# Reading the tyrosine site: a design review of a 67-residue minibinder

The residue to learn first on this target is a tyrosine, a large aromatic side chain near the end of a strand. An aspartate comes just before it and a glutamate and a serine just after, so a greasy surface sits right beside negative charge. The target is a CDI immunity protein domain-containing protein from Morganellaceae; proteins of this family protect bacteria from toxins delivered by contact with neighboring cells. Structures and binding changes alike come from a computational model's predictions, and none has been observed in an experiment.

Target sequence: MIDSLSWLKKVEQRLINDGAGDLYCLLEVMYKEQKMNFQQFIYDASRGIGCVVSEGLEYVLDQDLDDPSEFDGACFILGDYESSTLSPQKFVELMQVITDSYITEHPENKETIERSMVRLKERYT

Starting binder sequence: RRRRMEGLSEEERFEVLFEDFLIFYRLLVGTIDNFDEIFRRFARIFSQFMDEAMRDRLYDALYEALQ

Computed backbone of the complex, before any changes:
Amino acid sequence: MIDSLSWLKKVEQRLINDGAGDLYCLLEVMYKEQKMNFQQFIYDASRGIGCVVSEGLEYVLDQDLDDPSEFDGACFILGDYESSTLSPQKFVELMQVITDSYITEHPENKETIERSMVRLKERYT
Amino acid sequence: RRRRMEGLSEEERFEVLFEDFLIFYRLLVGTIDNFDEIFRRFARIFSQFMDEAMRDRLYDALYEALQ
């Protein structure tokens, strides 16, 4: 349960360099507070559903919007304000990078997670 | 809903970033026991909303507030 976030740490620099330091922080806090696991996280994303990880740390996808057709990217919120928005294409790219790292260390759920990742790609590309 | 920092005055932006850092600090202090590292991560995330002067001002004010 706890605590090996080595799969996430392996992609830390890539996320930071691509302007997604808030995505890295969100995943780190998600695991430390035991909010949900990566399988559920990617499944929800594949359905366009973001996550409120803690008060003041969340992200939103198209199904979280009053009008999903206005979706312009994965929007991260720290405090009461948007910290970043990743284009749909960049979000999918980075989620694939994270997914590949996760399933390398946790192959037991590989097929289910890869199916969600395929659905996420189909949703936003 | 989601609020955007574009259009805020410099003083309004300072106040928002100050409060947002307090939330961020609370989330991380149990994991990272280093104010400078937490601040560096925060400043990187919000870098488009703070120039060097704002960053220095925030650092000083937050360091004093969290003593």
């Amino acid at each position: 349960m706890i605590d090996s976030l080595s799969w996430l740490k392996k992609v830390e620099q890539r996320l930071i360099n691509d302007g997604a330091g808030d995505l890295y922080c969100l995943l780190e806090v998600m695991y430390k507070e035991q909010k949900m696991n990566f399988q559920q996280f990617i499944y929800d994303a594949s359905r366009g559903i973001g996550c409120v990880v803690s008060e003041g740390l969340e992200y939103v996808l198209d199904q979280d919007l009053d009008d999903p057709s206005e979706f312009d990217g994965a929007c991260f919120i720290l405090g009461d304000y948007e910290s970043s928005t990743l284009s749909p294409q960049k979000f999918v790219e980075l989620m694939q990078v994270i997914t590949d790292s996760y399933i390398t260390e946790h192959p037991e759920n590989k097929e289910t997670i890869e199916r969600s990742m395929v659905r996420l790609k189909e949703r936003y590309t | 809903r989601r609020r955007r920092m574009e259009g805020l005055s410099e003083e309004e932006r300072f106040e928002v970033l100050f409060e947002d850092f307090l939330i961020f600090y609370r989330l991380l202090v149990g994991t990272i026991d280093n104010f400078d590292e937490i601040f560096r991560r925060f400043a990187r995330i919000f870098s488009q909303f703070m120039d060097e002067a704002m960053r220095d001002r925030l650092y000083d004010a937050l360091y004093e507030a969290l003593q």

The tyrosine is the target's Tyr81, flanked by Asp80, Glu82 and Ser83. The binder reaches the site with an N-terminal loop and two helices. In the starting model, its Arg3, Met5, Leu8 and Val16 all lie against Tyr81, while Phe24 and Phe46 meet the target's Leu78. Each variant below is compared with the running best, which at first is the starting design.

## The N-terminal loop beside Tyr81

The thing to know about arginine 3 to lysine is that it is predicted to leave the interaction with the target alone. Binder residue 3 sits in the loop, where arginine lies against Tyr81 and pairs backbone to backbone with Glu82. Lysine keeps both contacts and also touches Asp80. The likely reason is that the positive charge is kept and the backbone pairing does not depend on the side chain. The running best is unchanged.

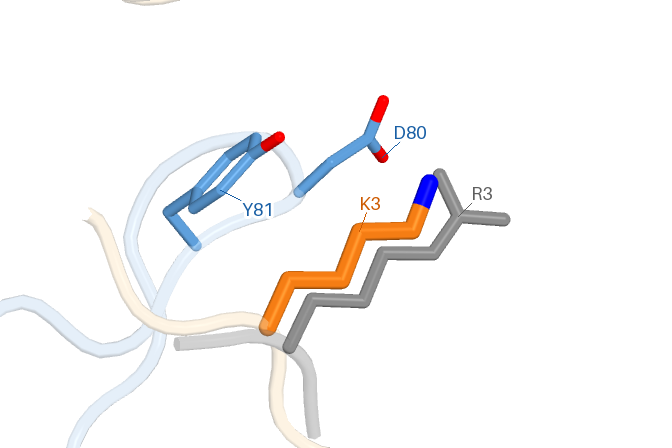
Arginine 3 to lysine near the target's Asp80 and Tyr81, with the old side chain in gray, the new one in orange and the target's residues in blue. These views use one predicted model apiece and draw its polar contacts as dashes; the text goes by what most predictions agree on, which may be fewer bonds.

The next variant carries two mutations, arginine 4 to lysine in the loop and leucine 27 to tyrosine in helix 1. Following them, the complex with the target is predicted to be less stable. Arg4 starts with a salt bridge to Glu82, and Leu27 rests on Leu57. With both changed, the model settles on no reliable placement, so there are no new contacts to read. Lysine keeps the charge at 4, while tyrosine brings bulk and a hydroxyl to a greasy contact at 27, but the pair cannot be separated. Neither mutation is kept.

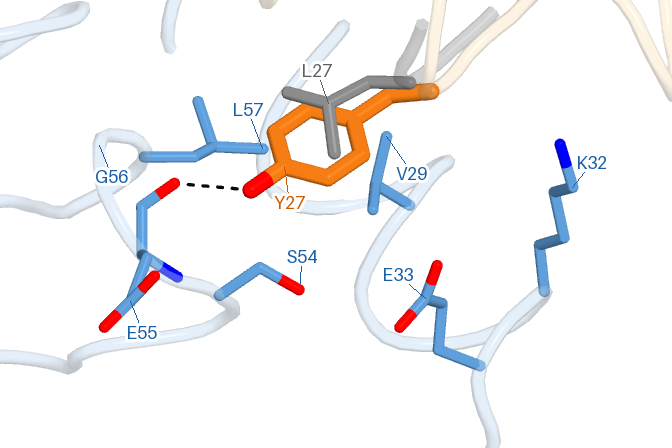
Leucine 27 to tyrosine, shown with Val29, Lys32, Glu33, Ser54, Glu55, Gly56 and Leu57 of the target.

Here methionine 5 to leucine is predicted to raise binding. Residue 5 is in the loop, and both side chains rest on Tyr81. Elsewhere, the binder's Leu8 lets go of Tyr81, while Ile23 reaches Gly79 and Leu28 reaches Cys25. Leucine is as greasy as methionine but less flexible, so it may cost less to hold in place against the ring. This variant becomes the running best.

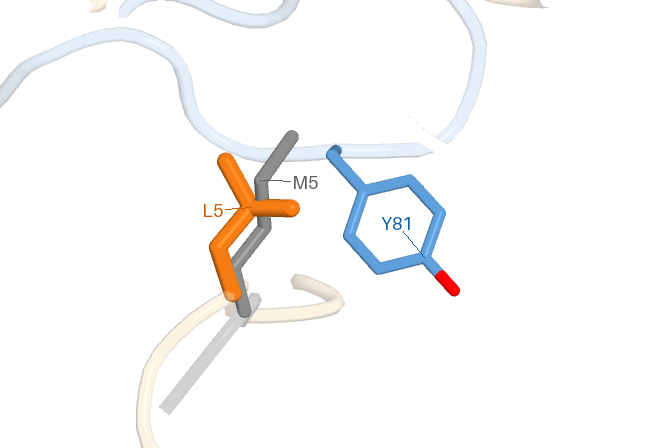
Methionine 5 to leucine beside the target's Tyr81.

## Helix 1 and the turn that follows it

Two mutations come together next: aspartate 20 to methionine in helix 1 and threonine 31 to isoleucine in the loop after it. In this variant, the bond with the target is predicted to be much stronger than in the running best. Asp20 has only slight contact with Leu78, Gly79, Asp80 and Tyr81; Met20 rests firmly on Leu78 and Tyr81. Thr31 touches Lys32 alone, whereas Ile31 also covers Glu28 and Val29. Arg3 gains a backbone pairing with Asp80, and Ile23 moves from Gly79 to Gly56 and Leu78. Both mutations add greasy surface, and the first also removes a negative charge near Asp80, which probably helps. How the gain divides between them is unknown. Both are carried forward.

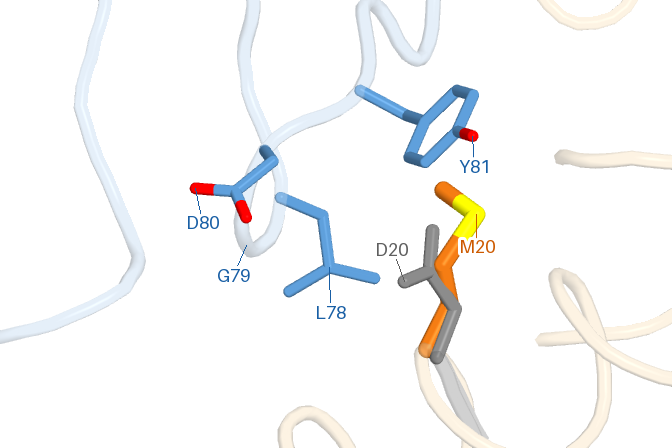
Aspartate 20 to methionine, with the target's Leu78, Gly79, Asp80 and Tyr81.

The thing to know about arginine 3 to histidine is that it, too, is predicted to leave the interaction with the target alone. The backbone pairings with Asp80 and Glu82 persist, and histidine lies against Tyr81 as arginine does. An aromatic ring seems an adequate substitute on this tyrosine. The running best stays as it is.

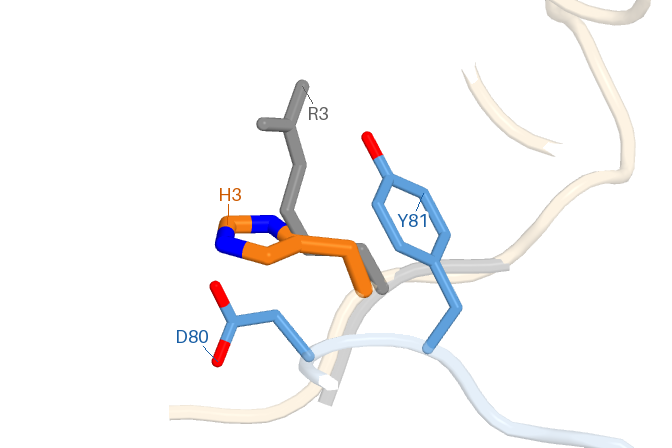
Arginine 3 to histidine, with the target's Asp80 and Tyr81.

Another pair follows, arginine 3 to glutamate and isoleucine 31 to lysine. Following these mutations, the complex with the target is predicted to be far less stable. Before the change, Arg3 holds Tyr81 and pairs with the backbone of Asp80 and Glu82, and Ile31 covers Glu28, Val29 and Lys32. Afterwards the model gives no dependable placement. Glutamate would bring negative charge close to Asp80 and Glu82, and lysine would bring positive charge close to Lys32, so either could be at fault. The variant is set aside.

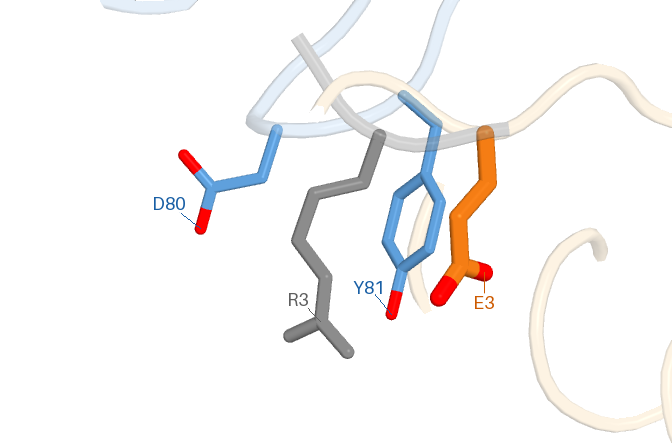
Arginine 3 to glutamate, with the target's Asp80 and Tyr81.

Here leucine 28 to glutamate is predicted to lower binding. Residue 28 is in helix 1, where leucine makes only light contact with Cys25, Glu28 and Val29 of the target. The new glutamate rests on Cys25 but lies close to the target's own Glu28, and the binder's Ile23 loses Gly56. Repulsion between the two negative charges is the likeliest reason. The running best keeps leucine.

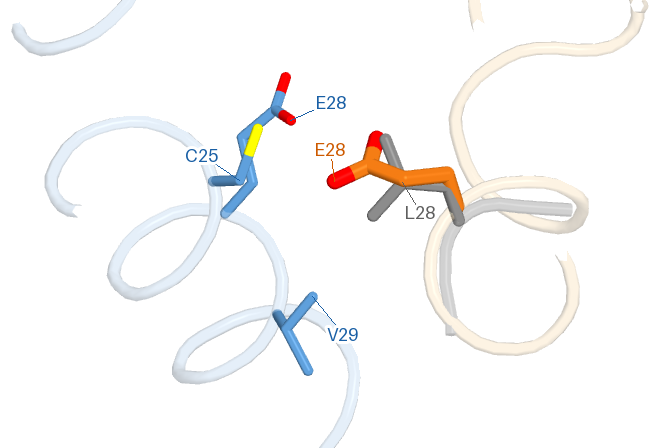
Leucine 28 to glutamate, with the target's Cys25, Glu28 and Val29.

## Helix 2, from Ile16 to Ser83

In the isoleucine 45 to histidine variant, the bond with the target is predicted to be weaker than in the running best. Ile45 lies in helix 2 against Gly21 and Asp22. Histidine keeps Asp22 and adds hydrogen bonds to Asp22 and Ser83, yet Gly21 is lost, as are Phe24's contact with Cys25 and Arg44's with Ile16. Perhaps the new hydrogen bonds do not repay the loss of a greasy side chain here. Isoleucine stays.

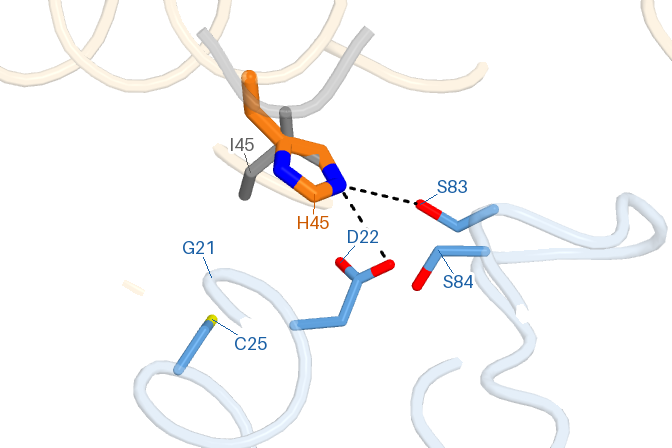
Isoleucine 45 to histidine, with Gly21, Asp22, Cys25, Ser83 and Ser84 of the target.

The next variant joins arginine 4 to phenylalanine in the loop with arginine 44 to tyrosine in helix 2. The thing to know about this pair is that it is predicted to weaken the interaction with the target severely. Phe4 still touches Glu82 but cannot form arginine's salt bridge with it. Tyr44 stays on Ile16 but gives up the hydrogen bond to Asn17. The whole binder also shifts, and Arg2 loses Ile77 while Ile23 loses Gly56. The missing charge at 4 is a plausible cause, though the pair leaves it unproven. Both arginines remain.

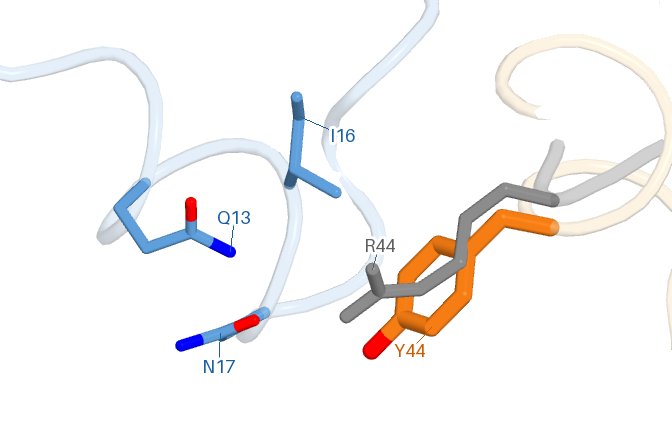
Arginine 44 to tyrosine, with the target's Gln13, Ile16 and Asn17.

Following phenylalanine 46 to glutamine, the complex with the target is predicted to be more stable. Residue 46 is in helix 2, where phenylalanine rests on Leu78 and Ser83. Glutamine gives up that contact for hydrogen bonds to Ser83, to both its side chain and its backbone. Arg3 also gains a hydrogen bond to Tyr81, and Met20 reaches Ser83. A polar side chain probably suits this serine better than an aromatic ring does. Glutamine 46 joins the running best.

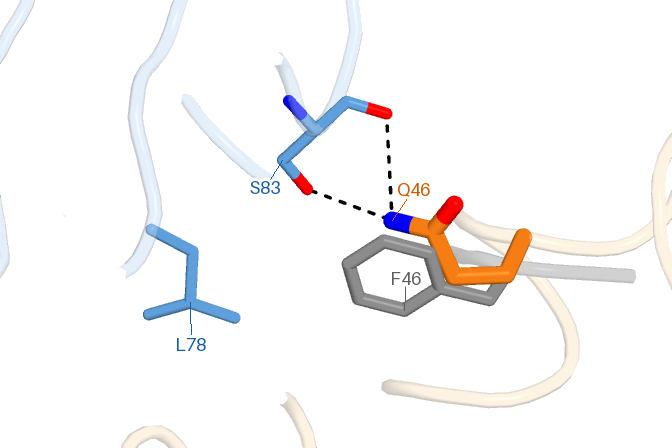
Phenylalanine 46 to glutamine, with the target's Leu78 and Ser83.

Here glutamine 48 to arginine is predicted to keep binding steady. Residue 48 is also in helix 2, but neither side chain has a lasting contact with the target, which fits the lack of effect. The running best is unchanged.

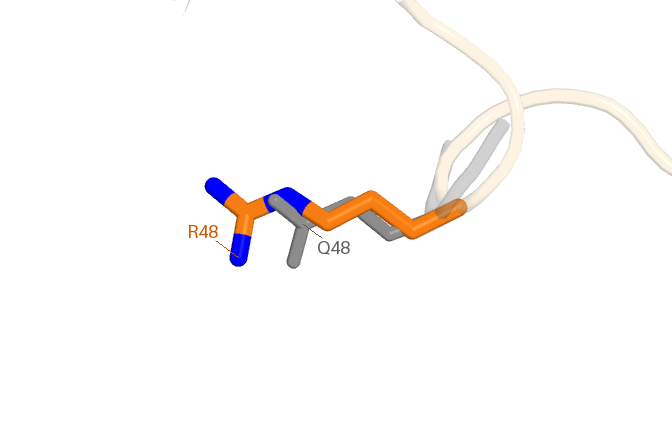
Glutamine 48 to arginine, where no target residue is close enough to be drawn.

## Around the site again

Valine 16 to methionine, in helix 1, is now paired with isoleucine 31 to lysine. In this variant, the bond with the target is predicted to be far weaker than in the running best. Met16 stays on Tyr81 as valine does. Lys31 forms a salt bridge with Glu33 and still touches Lys32, but loses Glu28 and Val29. Around Tyr81, Glu19 and Ile23 arrive while Leu5 and Arg3's hydrogen bond leave, and Met20 loses Leu78. Lysine 31 has now appeared in two badly weakened pairs, which casts suspicion on it without isolating it. Neither mutation is kept.

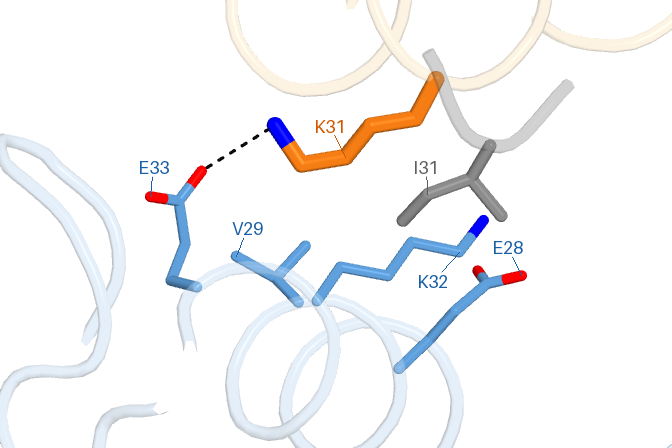
Isoleucine 31 to lysine, with the target's Glu28, Val29, Lys32 and Glu33.

The thing to know about arginine 44 to leucine is that it is predicted to leave the interaction with the target alone. Leucine retains only a light touch on Ile16 and loses the hydrogen bond to Asn17, and Ile23 loses Gly56. These contacts seem to contribute little, perhaps because leucine still offers Ile16 a greasy partner. Arginine remains in the running best.

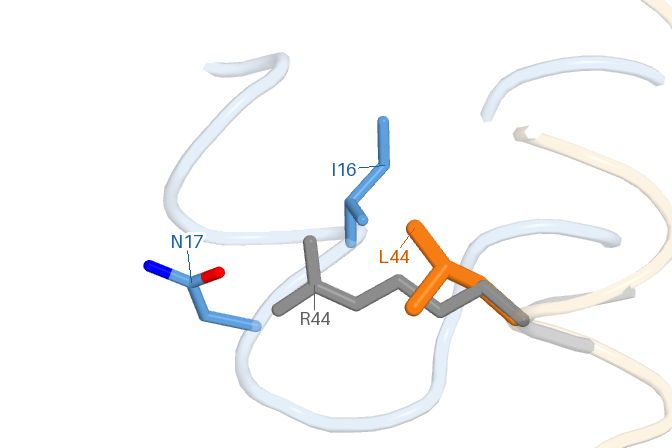
Arginine 44 to leucine, with the target's Ile16 and Asn17.

Following leucine 28 to glutamine, the complex with the target is predicted to be equally stable. Glutamine keeps light contact with Cys25 and Glu28 but not Val29. Val29 of the binder gains a hydrogen bond to Lys32 through its backbone, while Gln46 loses its bond to the backbone of Ser83. Glutamine is close to glutamate in size but uncharged, which supports charge as the problem with glutamate here. Leucine stays.

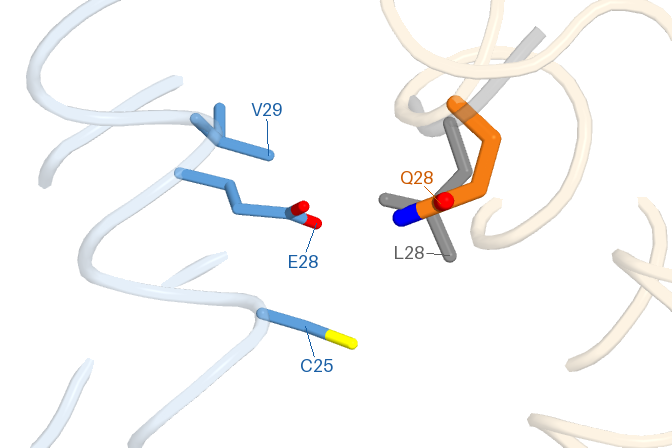
Leucine 28 to glutamine, with the target's Cys25, Glu28 and Val29.

Here arginine 2 to tryptophan is predicted to keep binding steady. In the loop, Arg2 forms a salt bridge with Glu58 and rests on Ile77. Tryptophan gives up the salt bridge but covers Val60, Ile77 and Asp80. The added greasy contact may roughly offset the lost charge pairing. Arginine is retained.

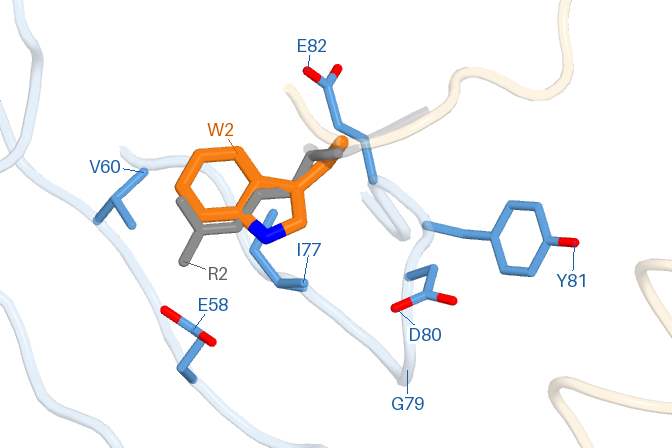
Arginine 2 to tryptophan, with Glu58, Val60, Ile77, Gly79, Asp80, Tyr81 and Glu82 of the target.

In the phenylalanine 24 to methionine variant, the bond with the target is predicted to be as strong as in the running best. This helix 1 residue touches Cys25 and Leu78; methionine keeps only Leu78. Both side chains are large and greasy, which may be what matters. Phenylalanine stays.

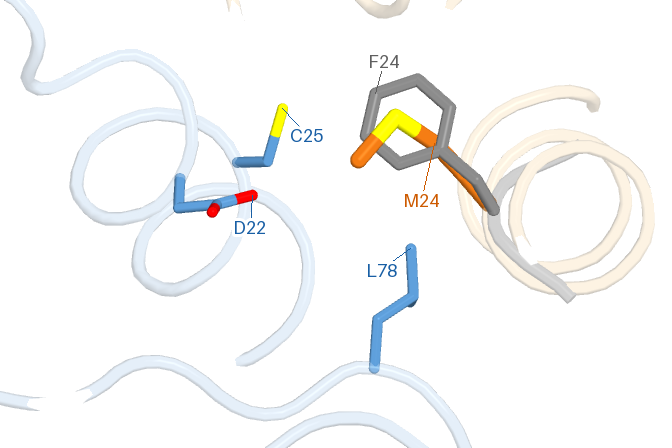
Phenylalanine 24 to methionine, with the target's Asp22, Cys25 and Leu78.

The thing to know about valine 29 to threonine is that it is predicted to leave the interaction with the target alone. Valine, in the loop after helix 1, has no lasting contact. With threonine, the residue's backbone bonds to Lys32, but the side chain itself adds no contact. The running best keeps valine.

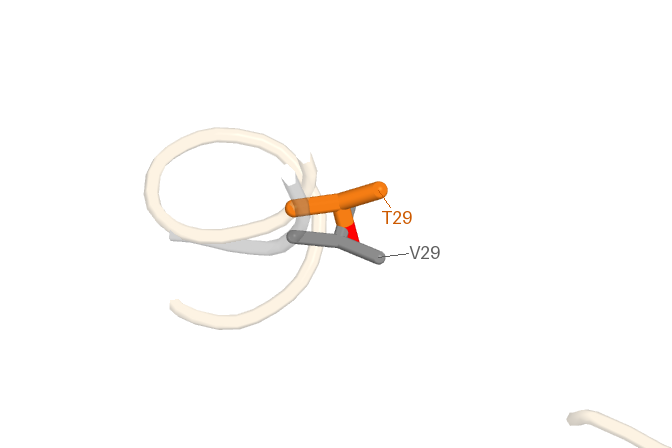
Valine 29 to threonine, where no target residue is close enough to be drawn.

Following arginine 1 to glutamine, the complex with the target is predicted to be equally stable. Either side chain at this chain end only grazes Asp80, so losing the charge probably matters little. Arginine stays.

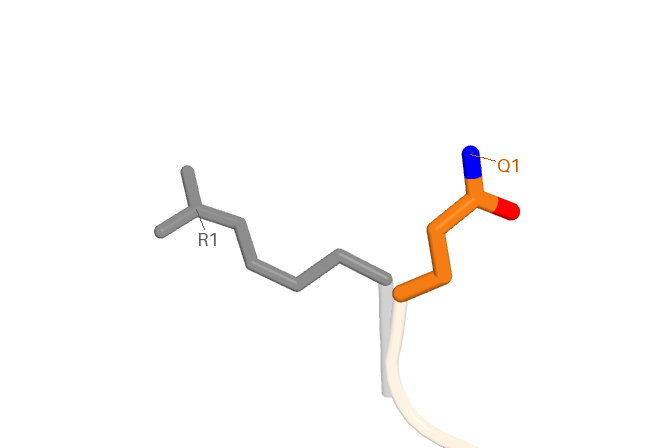
Arginine 1 to glutamine, where no target residue is close enough to be drawn.

Here leucine 27 to arginine is predicted to keep binding steady. Leucine rests on Val29 and Leu57. Arginine keeps Leu57, adds Ser54 and Glu55, and forms a salt bridge with Glu55 and hydrogen bonds to Ser54 and the backbone of Glu55. It loses Val29, and neighboring Arg26 loses its own bond to that backbone. The gains and losses may simply cancel. Leucine is kept.

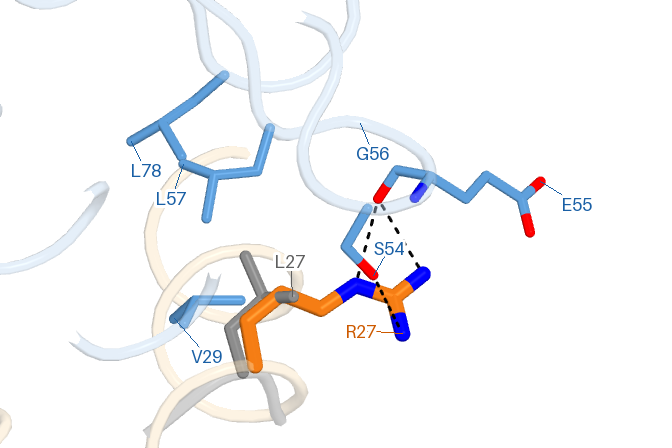
Leucine 27 to arginine, with the target's Val29, Ser54, Glu55, Gly56, Leu57 and Leu78.

## The complex as it stands

The overall best design is the running best with leucine 5, methionine 20, isoleucine 31 and glutamine 46. Its binding is predicted to be far stronger than that of the starting design.

Final binder sequence: RRRRLEGLSEEERFEVLFEMFLIFYRLLVGIIDNFDEIFRRFARIQSQFMDEAMRDRLYDALYEALQ

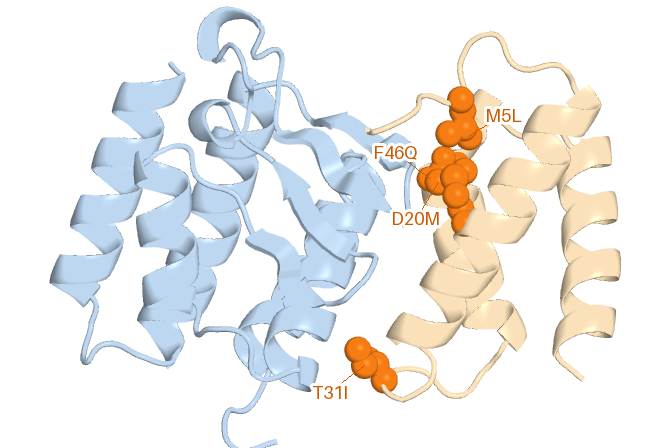
The whole final complex, with the target in pale blue, the binder in pale orange and the side chains that differ from the start as orange spheres.

## What this target wants from a binder

The predictions favor a greasy cluster over Tyr81 and Leu78. Leucine does better than methionine at 5, and position 20 appears to want methionine rather than aspartate, although that change is tested only alongside isoleucine 31. At 24, a large greasy side chain is enough, whether phenylalanine or methionine.

Around that cluster, matching polarity counts. Glutamine at 46 suits Ser83 better than phenylalanine does. Arginine at 4 faces Glu82 and is best left alone, since both variants that change it are predicted to be weaker, though each carries a second mutation. Position 3 accepts arginine, lysine or histidine; glutamate there is suspect but never tested alone.

Near Glu28, the predictions advise against a negative charge at 28, where leucine and glutamine do equally well. They favor a greasy residue at 31 and give reason to avoid lysine, again with the doubt that comes from paired mutations. Isoleucine at 45 is preferred to histidine, even though histidine forms more hydrogen bonds.

Positions 1, 2, 29 and 48 tolerate the single changes tried, as do 27 with arginine and 44 with leucine. They offer room to adjust other properties, but none of the changes tried there is predicted to improve binding.